# Designing a nanobody against a bacterial DUF4214 protein

The starting design was a 113-residue nanobody (VHH) docked against a bacterial DUF4214 domain-containing protein, of which the sequence here may be a single domain. Every structure and binding outcome below came from computation, with nothing measured experimentally.

Target sequence: MKSALDEQIREFSPVDGSFLPLEGYFEEAFSSADPSEYYDAIFNLFERFPDDDGAGVFWSALHGMEAVGGYEEKLLAYFQRYPSEMTRTMLRRIRNSGVKQIGTTTIEGLL

Starting nanobody sequence: DVQLQASGGGSVQAGGSLRLSCVASQNVSGFDAVGWYRQVPGSQRERVALIYDDEIRYAGSVEGRFTISRDNAKNSIYLQMNNLKPEDSAVYYCRADYGSDYWGQGTQVTVSS

In silico complex, binder last:
Amino acid sequence: MKSALDEQIREFSPVDGSFLPLEGYFEEAFSSADPSEYYDAIFNLFERFPDDDGAGVFWSALHGMEAVGGYEEKLLAYFQRYPSEMTRTMLRRIRNSGVKQIGTTTIEGLL
Amino acid sequence: DVQLQASGGGSVQAGGSLRLSCVASQNVSGFDAVGWYRQVPGSQRERVALIYDDEIRYAGSVEGRFTISRDNAKNSIYLQMNNLKPEDSAVYYCRADYGSDYWGQGTQVTVSS
């Protein structure tokens, strides 16, 4: 069963163009017992706004996932399905940290 | 912990220029990403410009008039704003990513017709 918070992120639509409510949702998600439960909702959000960084707000989710870990296989799957600014950014950050592949997929070839 | 200090705002007439600066509080090598965002009271914050890796992106409304740049040795981010228009009036915020995400306190730009 998906939590109410997962649904709020997954179904988020900006009112008057504002992404600011997501800051609170991300704070709650990354303070939860298992933040990785929200990864699909967050990647779905990035997919819905593929040329956007949420006026900077999406970076909070990026940093949260990087701190928690365990996102790389999902990141790859979402990027290969439908690239977005945020998923491309996350892949480049992994590559720039010295990591050359996710599973059997070489990152350099994707970028 | 990095703090960003934004400056360079002010009042200008339409057609004028301003240069915004954003300086980090400590000497760090290389921001991973830098950007400028602006907010008009009563409206959403919008991205104006972003440098990430070797890519630079501008909002369509400022392309050709604004130039983002950085000087990593001085831990500084700049926004050169030329041919300013009244619709460019806003509070401008810098953002830098260095392991974490850091925001400046904002600097007011007011363009009179």

Residues are numbered sequentially along each chain, without an antibody numbering scheme.

The nanobody engaged the target through both its loops and its framework. In CDR1, Asp32 formed a salt bridge with target Arg93, and Ala33 rested on target Trp59. In CDR2, Tyr52 lay against target Thr89, Arg92 and Arg93, while Asp53, Glu55 and Arg57 paired with target Arg95, Arg92 and Glu85, respectively. From CDR3, Arg95 and Asp97 packed on target Trp59, and Asp97 also reached target His63 and Arg93. Framework residues Tyr37, Arg45 and Arg47 gathered around the target loop bearing Asp53, Ala55 and Gly56.

Each variant was built on the best design so far, called the baseline, and compared with it.

## Y52F/D97K

Y52F/D97K greatly reduced predicted binding. Binder Tyr52 had hydrogen-bonded to the backbone of target Arg93, and binder Asp97 had formed a salt bridge with that arginine's side chain. The variant had no reliable pose, so its contacts could not be read. Placing a positive lysine near Arg93 was a plausible cause, although the tyrosine's hydroxyl disappeared at the same time.

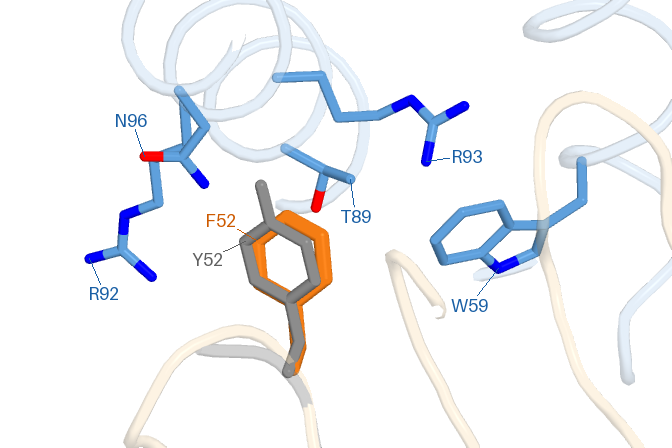
Y52F laid onto the earlier design's pose near target Trp59, Thr89, Arg92 and Arg93, with the old side chain gray, the new one orange and target residues blue. Throughout, dashed lines are the polar contacts of just the one model drawn; only those that persist from model to model count as bonds in the text.

## L50N/D97G

The L50N/D97G pair was expected to hurt binding. Binder Asn50 made a hydrogen bond to target Asp53, where leucine had only grazed target Glu85. Binder Gly97, however, gave up the aspartate's packing on target Trp59, hydrogen bond to His63 and salt bridge with Arg93. Those losses may have outweighed the new bond, though neither mutation was tested alone.

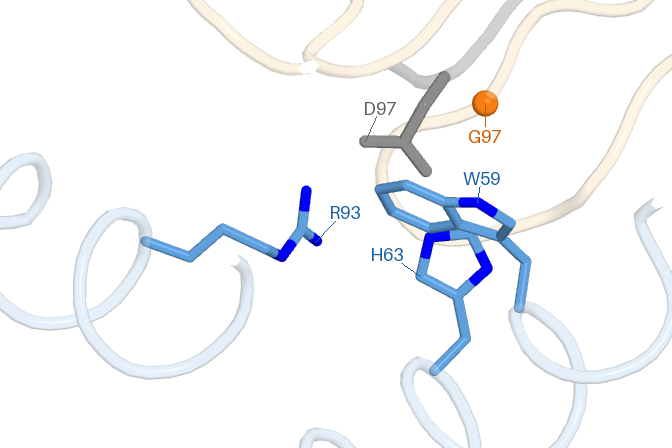
D97G beside target Trp59, His63 and Arg93.

## D53E

Predicted binding was essentially unchanged by D53E. The longer binder side chain kept the salt bridge with target Arg95 and added a hydrogen bond to target Asn96. Either acid appeared to suit this position, and the baseline retained aspartate.

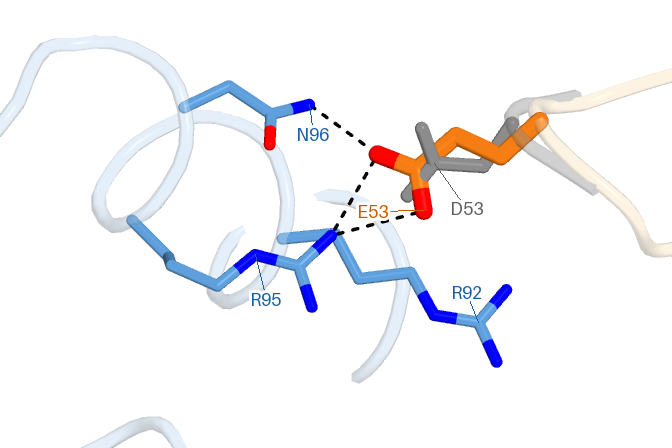
D53E with target Arg92, Arg95 and Asn96.

## G99T/D101E

G99T/D101E improved predicted binding and became the baseline. Binder Thr99 brushed target His63 and Arg93, where glycine had brushed only His63. Binder Glu101 traded the aspartate's packing on His63 for glancing contacts with target Gly56, Trp59, Ser60 and His63.

Nearby, the backbone of binder Tyr98 gained a hydrogen bond to target Arg93. Threonine allows fewer backbone conformations than glycine, so a better-positioned CDR3 was a possible explanation, but the credit could not be divided between the mutations.

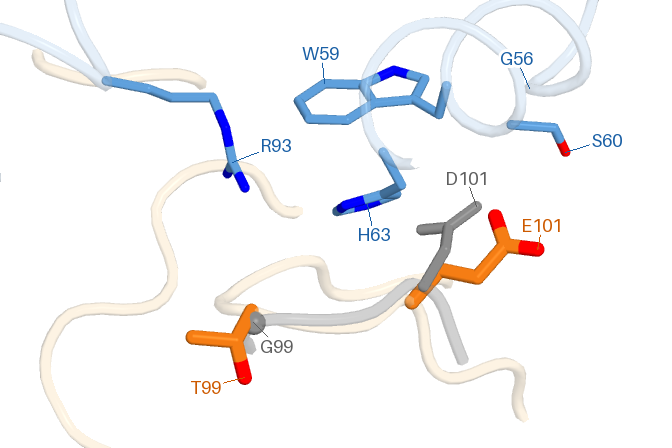
G99T/D101E alongside target Gly56, Trp59, Ser60, His63 and Arg93.

## Y98D/E101S

With Y98D/E101S came a predicted gain, and both mutations were carried forward. Binder Asp98 kept the hydrogen bond to target Arg93, which ran through its backbone and needed no tyrosine ring. Binder Ser101 only skimmed target Trp59 and His63. Elsewhere, binder Tyr52 gained packing on target Trp59 and Arg93, while binder Asp53 lost a salt bridge with target Arg92. This mixed set of changes did not clearly explain the result.

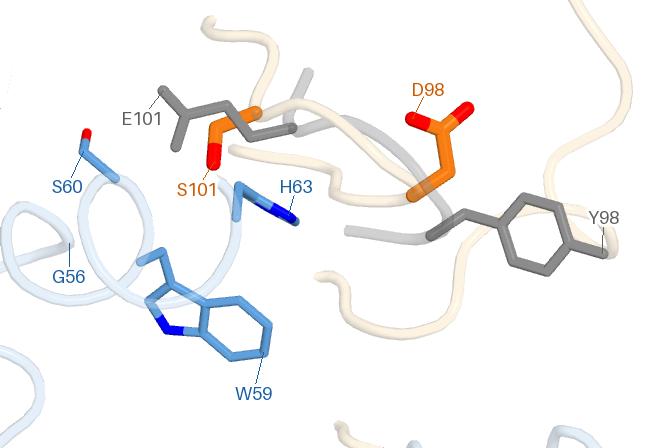
Y98D/E101S with target Gly56, Trp59, Ser60 and His63.

## R57S

R57S produced a predicted loss. Binder Arg57 had packed against target Glu85 and formed a salt bridge with it, whereas serine made no lasting contact. The arginine's length and charge seemed worth more than any repulsion from nearby target Arg92.

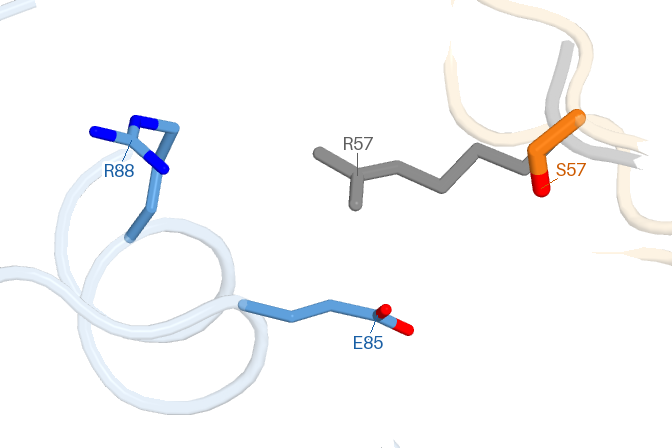
R57S near target Glu85 and Arg88.

## Y52L

Y52L was expected to help binding and entered the baseline. Binder Tyr52 had packed on target Trp59, Thr89, Arg92 and Arg93 and hydrogen-bonded to the Arg93 backbone. Leucine kept only the packing on Trp59.

Elsewhere, binder Arg95 gained a salt bridge with target Asp53, and binder Gln44 switched its hydrogen bond from target Ser18 to the Asp16 backbone. A smaller hydrophobic side chain may have let the nanobody settle more comfortably, even while touching less of the target itself.

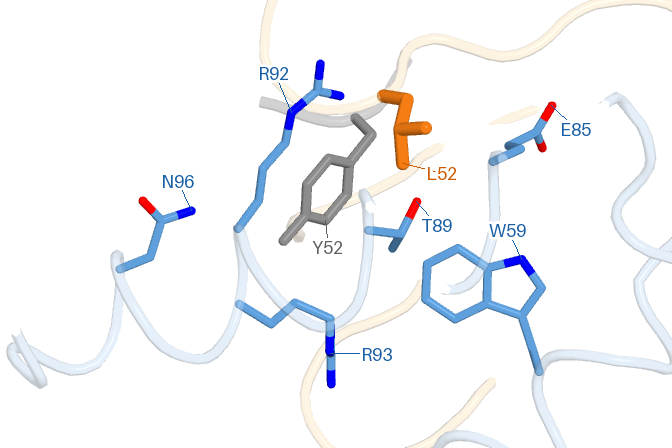
Y52L among target Trp59, Glu85, Thr89, Arg92 and Arg93.

## D97N

Predicted binding was reduced by D97N. Binder Asn97 packed on target Trp59 just as aspartate had in this baseline, so direct contacts did not explain the loss. The mutation removed a charge while preserving shape, suggesting that an acid mattered near target Arg93 even without a steady salt bridge. Binder Arg95 also exchanged its salt bridge with target Asp53 for a hydrogen bond to the Gly56 backbone.

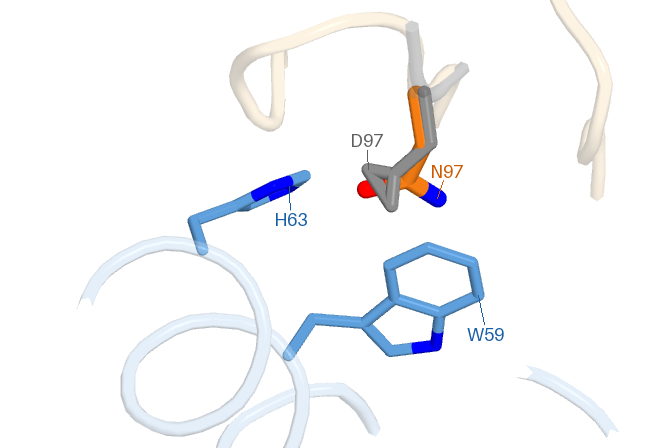
D97N next to target Trp59 and His63.

## L52P

L52P was expected to hurt. Binder Leu52 had rested on target Trp59, but proline held no consistent contact with the target. Its ring probably lacked the necessary reach and may have distorted the CDR2 backbone, so shrinking this side chain appeared to have a limit.

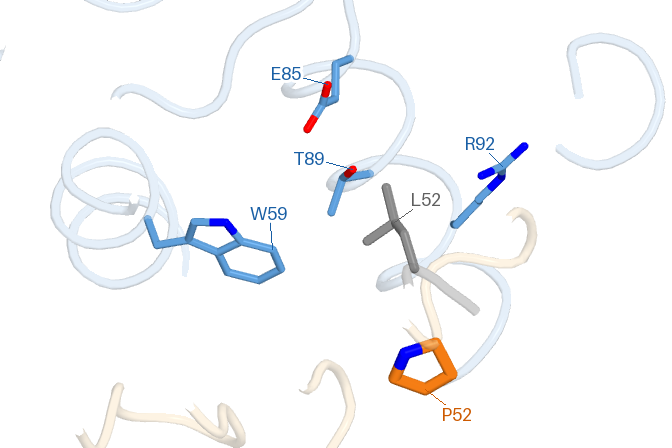
L52P with target Trp59, Glu85, Thr89 and Arg92.

## R95N/S101A

R95N/S101A caused a large predicted loss, and no dependable pose emerged. Binder Arg95 had packed on target Trp59 and paired with target Asp53, while binder Ser101 had been at the margin of the interface. Asparagine has neither arginine's reach nor its charge, making R95N the likelier cause, though this was not isolated.

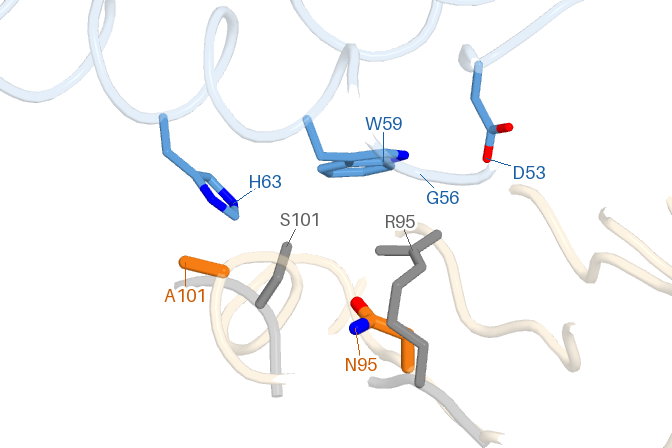
R95N/S101A near target Asp53, Gly56, Trp59 and His63.

## R57H/S101R

Predicted binding was sharply reduced by R57H/S101R. Binder His57 lost the packing and salt bridge with target Glu85, and binder Arg101 found no stable partner in place of serine's light contacts. Binder Leu52 also came away from target Trp59, and binder Arg95 from target Asp53. The disturbance thus appeared to spread beyond the mutated positions.

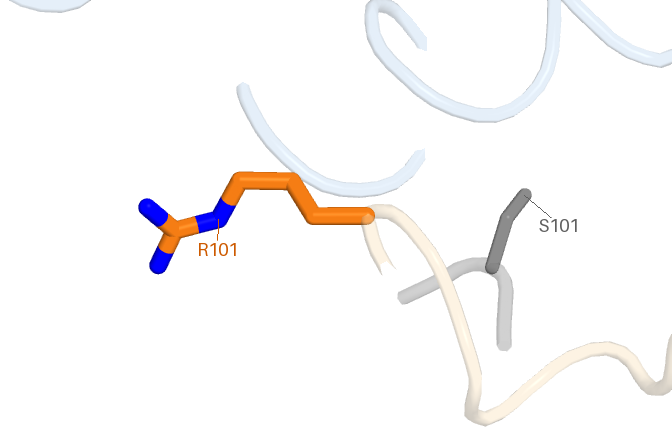
S101R with the old binder laid onto the new pose and no target residue close enough to be drawn.

## D97N/S100N

The D97N/S100N variant gave a predicted loss. Binder Asn97 still packed on target Trp59, and binder Asn100 grazed target His63 much as serine had. Binder Arg95 again lost its salt bridge with target Asp53. The resemblance to D97N alone suggested that S100N did little to compensate for the missing charge.

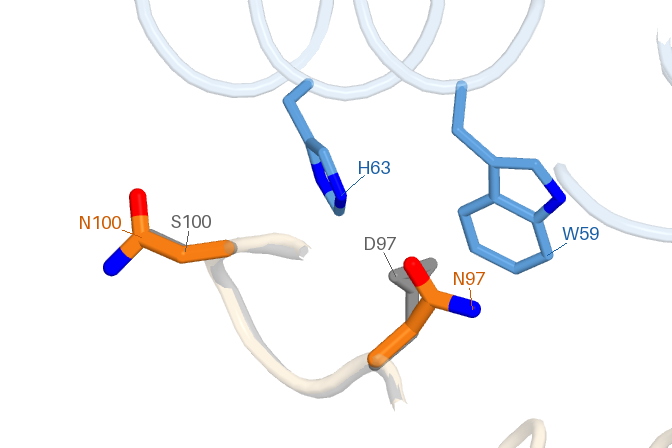
D97N/S100N beside target Trp59 and His63.

## L50N/S101V

L50N/S101V was expected to hurt badly, and the variant could not be placed with confidence. Binder Leu50 had only lightly touched target Asp53 and Glu85, as binder Ser101 had target Trp59 and His63. Such slight contacts did not account for the result. Either residue might have supported the nanobody's own loop structure.

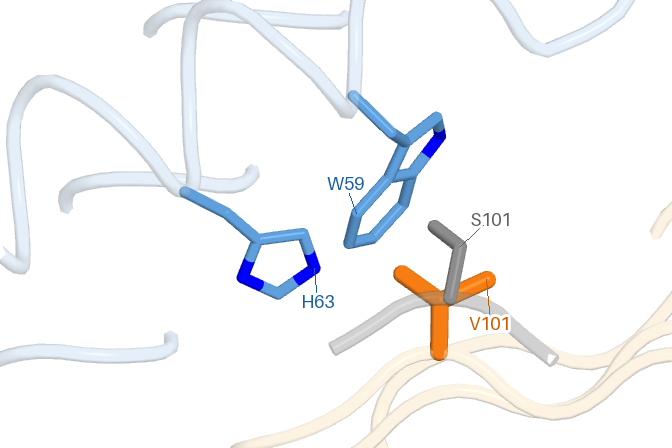
S101V near target Trp59 and His63.

## R57Y/S100W

A large predicted loss followed R57Y/S100W. Binder Tyr57 merely brushed target Glu85 and Arg92, giving up the arginine's packing and salt bridge with Glu85. Binder Trp100, despite its bulk, made only the same faint contact with target His63 as serine. The aromatic rings apparently offered nothing to replace the charge pair.

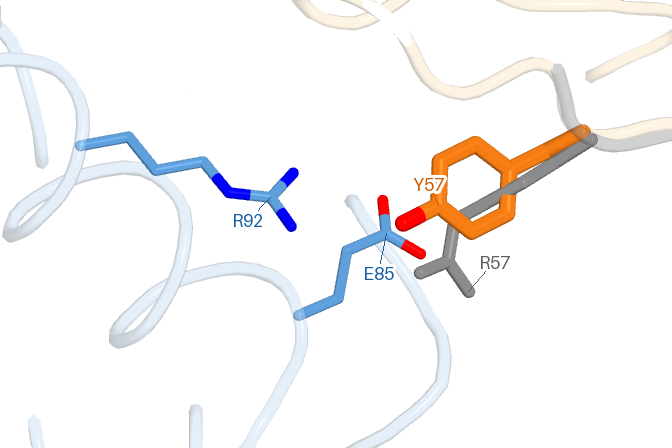
R57Y with target Glu85 and Arg92.

## D32E

D32E left predicted binding about the same. Binder Glu32 preserved the salt bridge with target Arg93 and added some packing against it. The extra methylene brought no evident advantage, so aspartate stayed in the baseline.

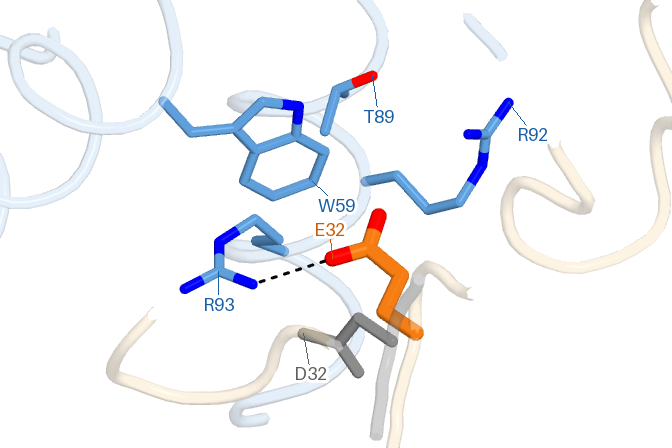
D32E near target Trp59, Thr89, Arg92 and Arg93.

## E55Y/R57N

E55Y/R57N reduced predicted binding. Binder Glu55 and Arg57 had formed salt bridges with target Arg92 and Glu85, respectively. Tyr55 only skimmed those target residues, Asn57 had no steady contact, and binder Leu52 lost its packing on target Trp59. Neutral side chains seemed a poor match for this charged helix face, although the separate cost of E55Y remained unknown.

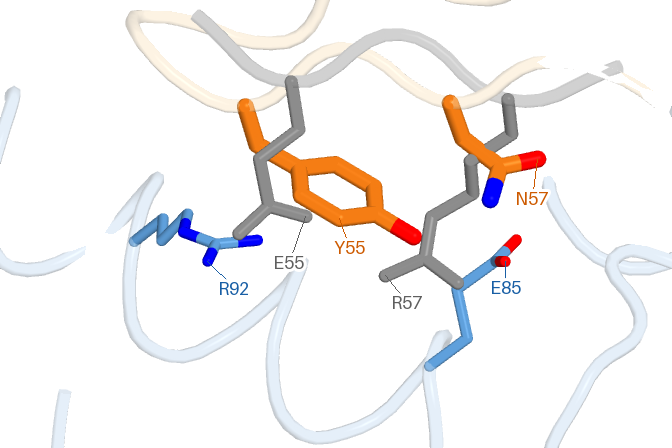
E55Y/R57N opposite target Glu85 and Arg92.

## D32F

Predicted binding was improved by D32F, which was carried forward. Binder Phe32 gave up the salt bridge with target Arg93 and instead packed on target Trp59, Thr89, Arg92 and Arg93, the same residues that binder Tyr52 had once covered. Binder Asp54 also gained a salt bridge with target Arg92.

An aromatic ring can lie against both tryptophan and the long side chains of arginine, which probably explained why it outperformed either acid. The earlier Y52L mutation may have made room for it, though Phe32 was never tested alongside Tyr52.

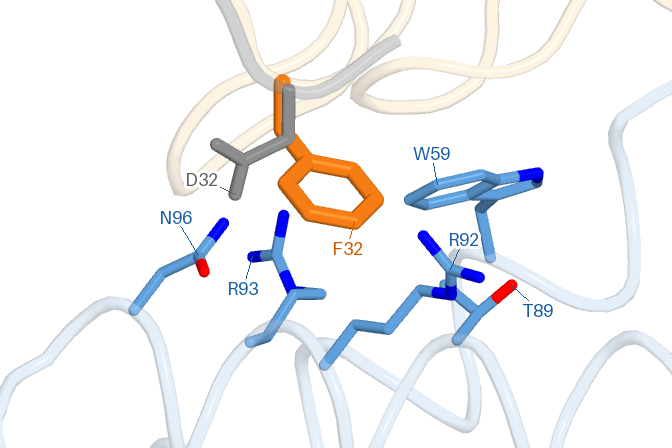
D32F among target Trp59, Thr89, Arg92, Arg93 and Asn96.

## R95D/S101V

R95D/S101V led to a large predicted loss, with no trustworthy pose. In this baseline, binder Arg95 packed on target Trp59, and binder Ser101 lightly touched target Trp59 and His63. Aspartate would have removed that packing and brought a negative charge toward target Asp53. However, S101V had also appeared in an earlier variant that lacked a reliable pose, so either mutation could have been responsible.

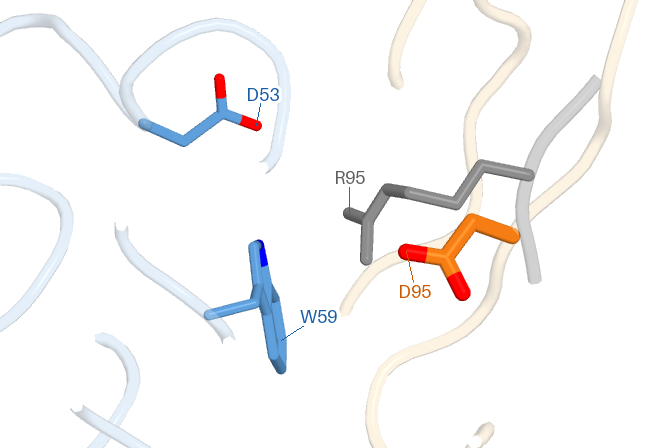
R95D near target Asp53 and Trp59.

## The resulting design

The best design was the D32F variant, which differed from the start by D32F/Y52L/Y98D/G99T/D101S. Its predicted binding was greatly improved over the starting nanobody, and its interface was modelled with confidence.

Final nanobody sequence: DVQLQASGGGSVQAGGSLRLSCVASQNVSGFFAVGWYRQVPGSQRERVALILDDEIRYAGSVEGRFTISRDNAKNSIYLQMNNLKPEDSAVYYCRADDTSSYWGQGTQVTVSS

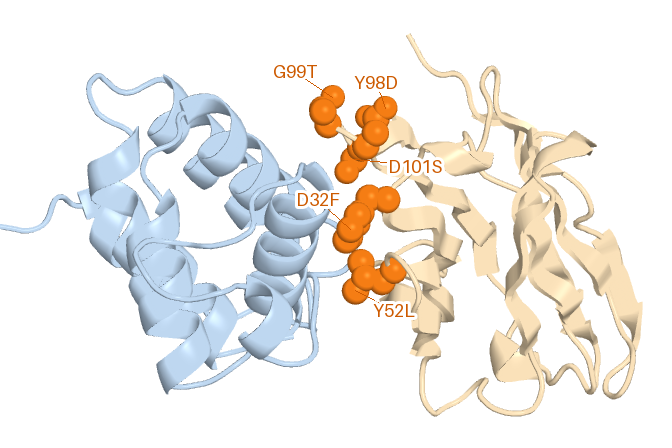
The whole final complex, with the target pale blue, the binder pale orange and side chains that differ from the start shown as orange spheres.

## What this target wants from a binder

The predictions favored nonpolar packing around target Trp59, surrounded by complementary charges. Binder Phe32, Ala33, Leu52, Arg95 and Asp97 all met that tryptophan. The preferred arrangement put an aromatic ring at binder position 32, extending over target Thr89, Arg92 and Arg93, and a medium-sized hydrophobic residue at position 52, where leucine surpassed both tyrosine and proline.

The clearest charge preferences, each supported by a single mutation, were binder Arg57 against target Glu85 and binder Asp97 near target His63 and Arg93. Acids at binder positions 53, 54 and 55 faced target Arg92 and Arg95, with aspartate and glutamate both tolerated at 53. Framework Tyr37, Gln44, Arg45 and Arg47 held the target's loops throughout the final interface, but were never varied. In CDR3, Asp98, Thr99 and Ser101 were favored only as parts of paired mutations.

The predictions argued against replacing binder Arg57, neutralizing or reversing the charge at position 97, and placing proline at 52. They also favored keeping binder Leu50, Arg95 and Ser101, though that evidence came only from double mutations. Larger side chains at binder position 100 found no additional grip on the target.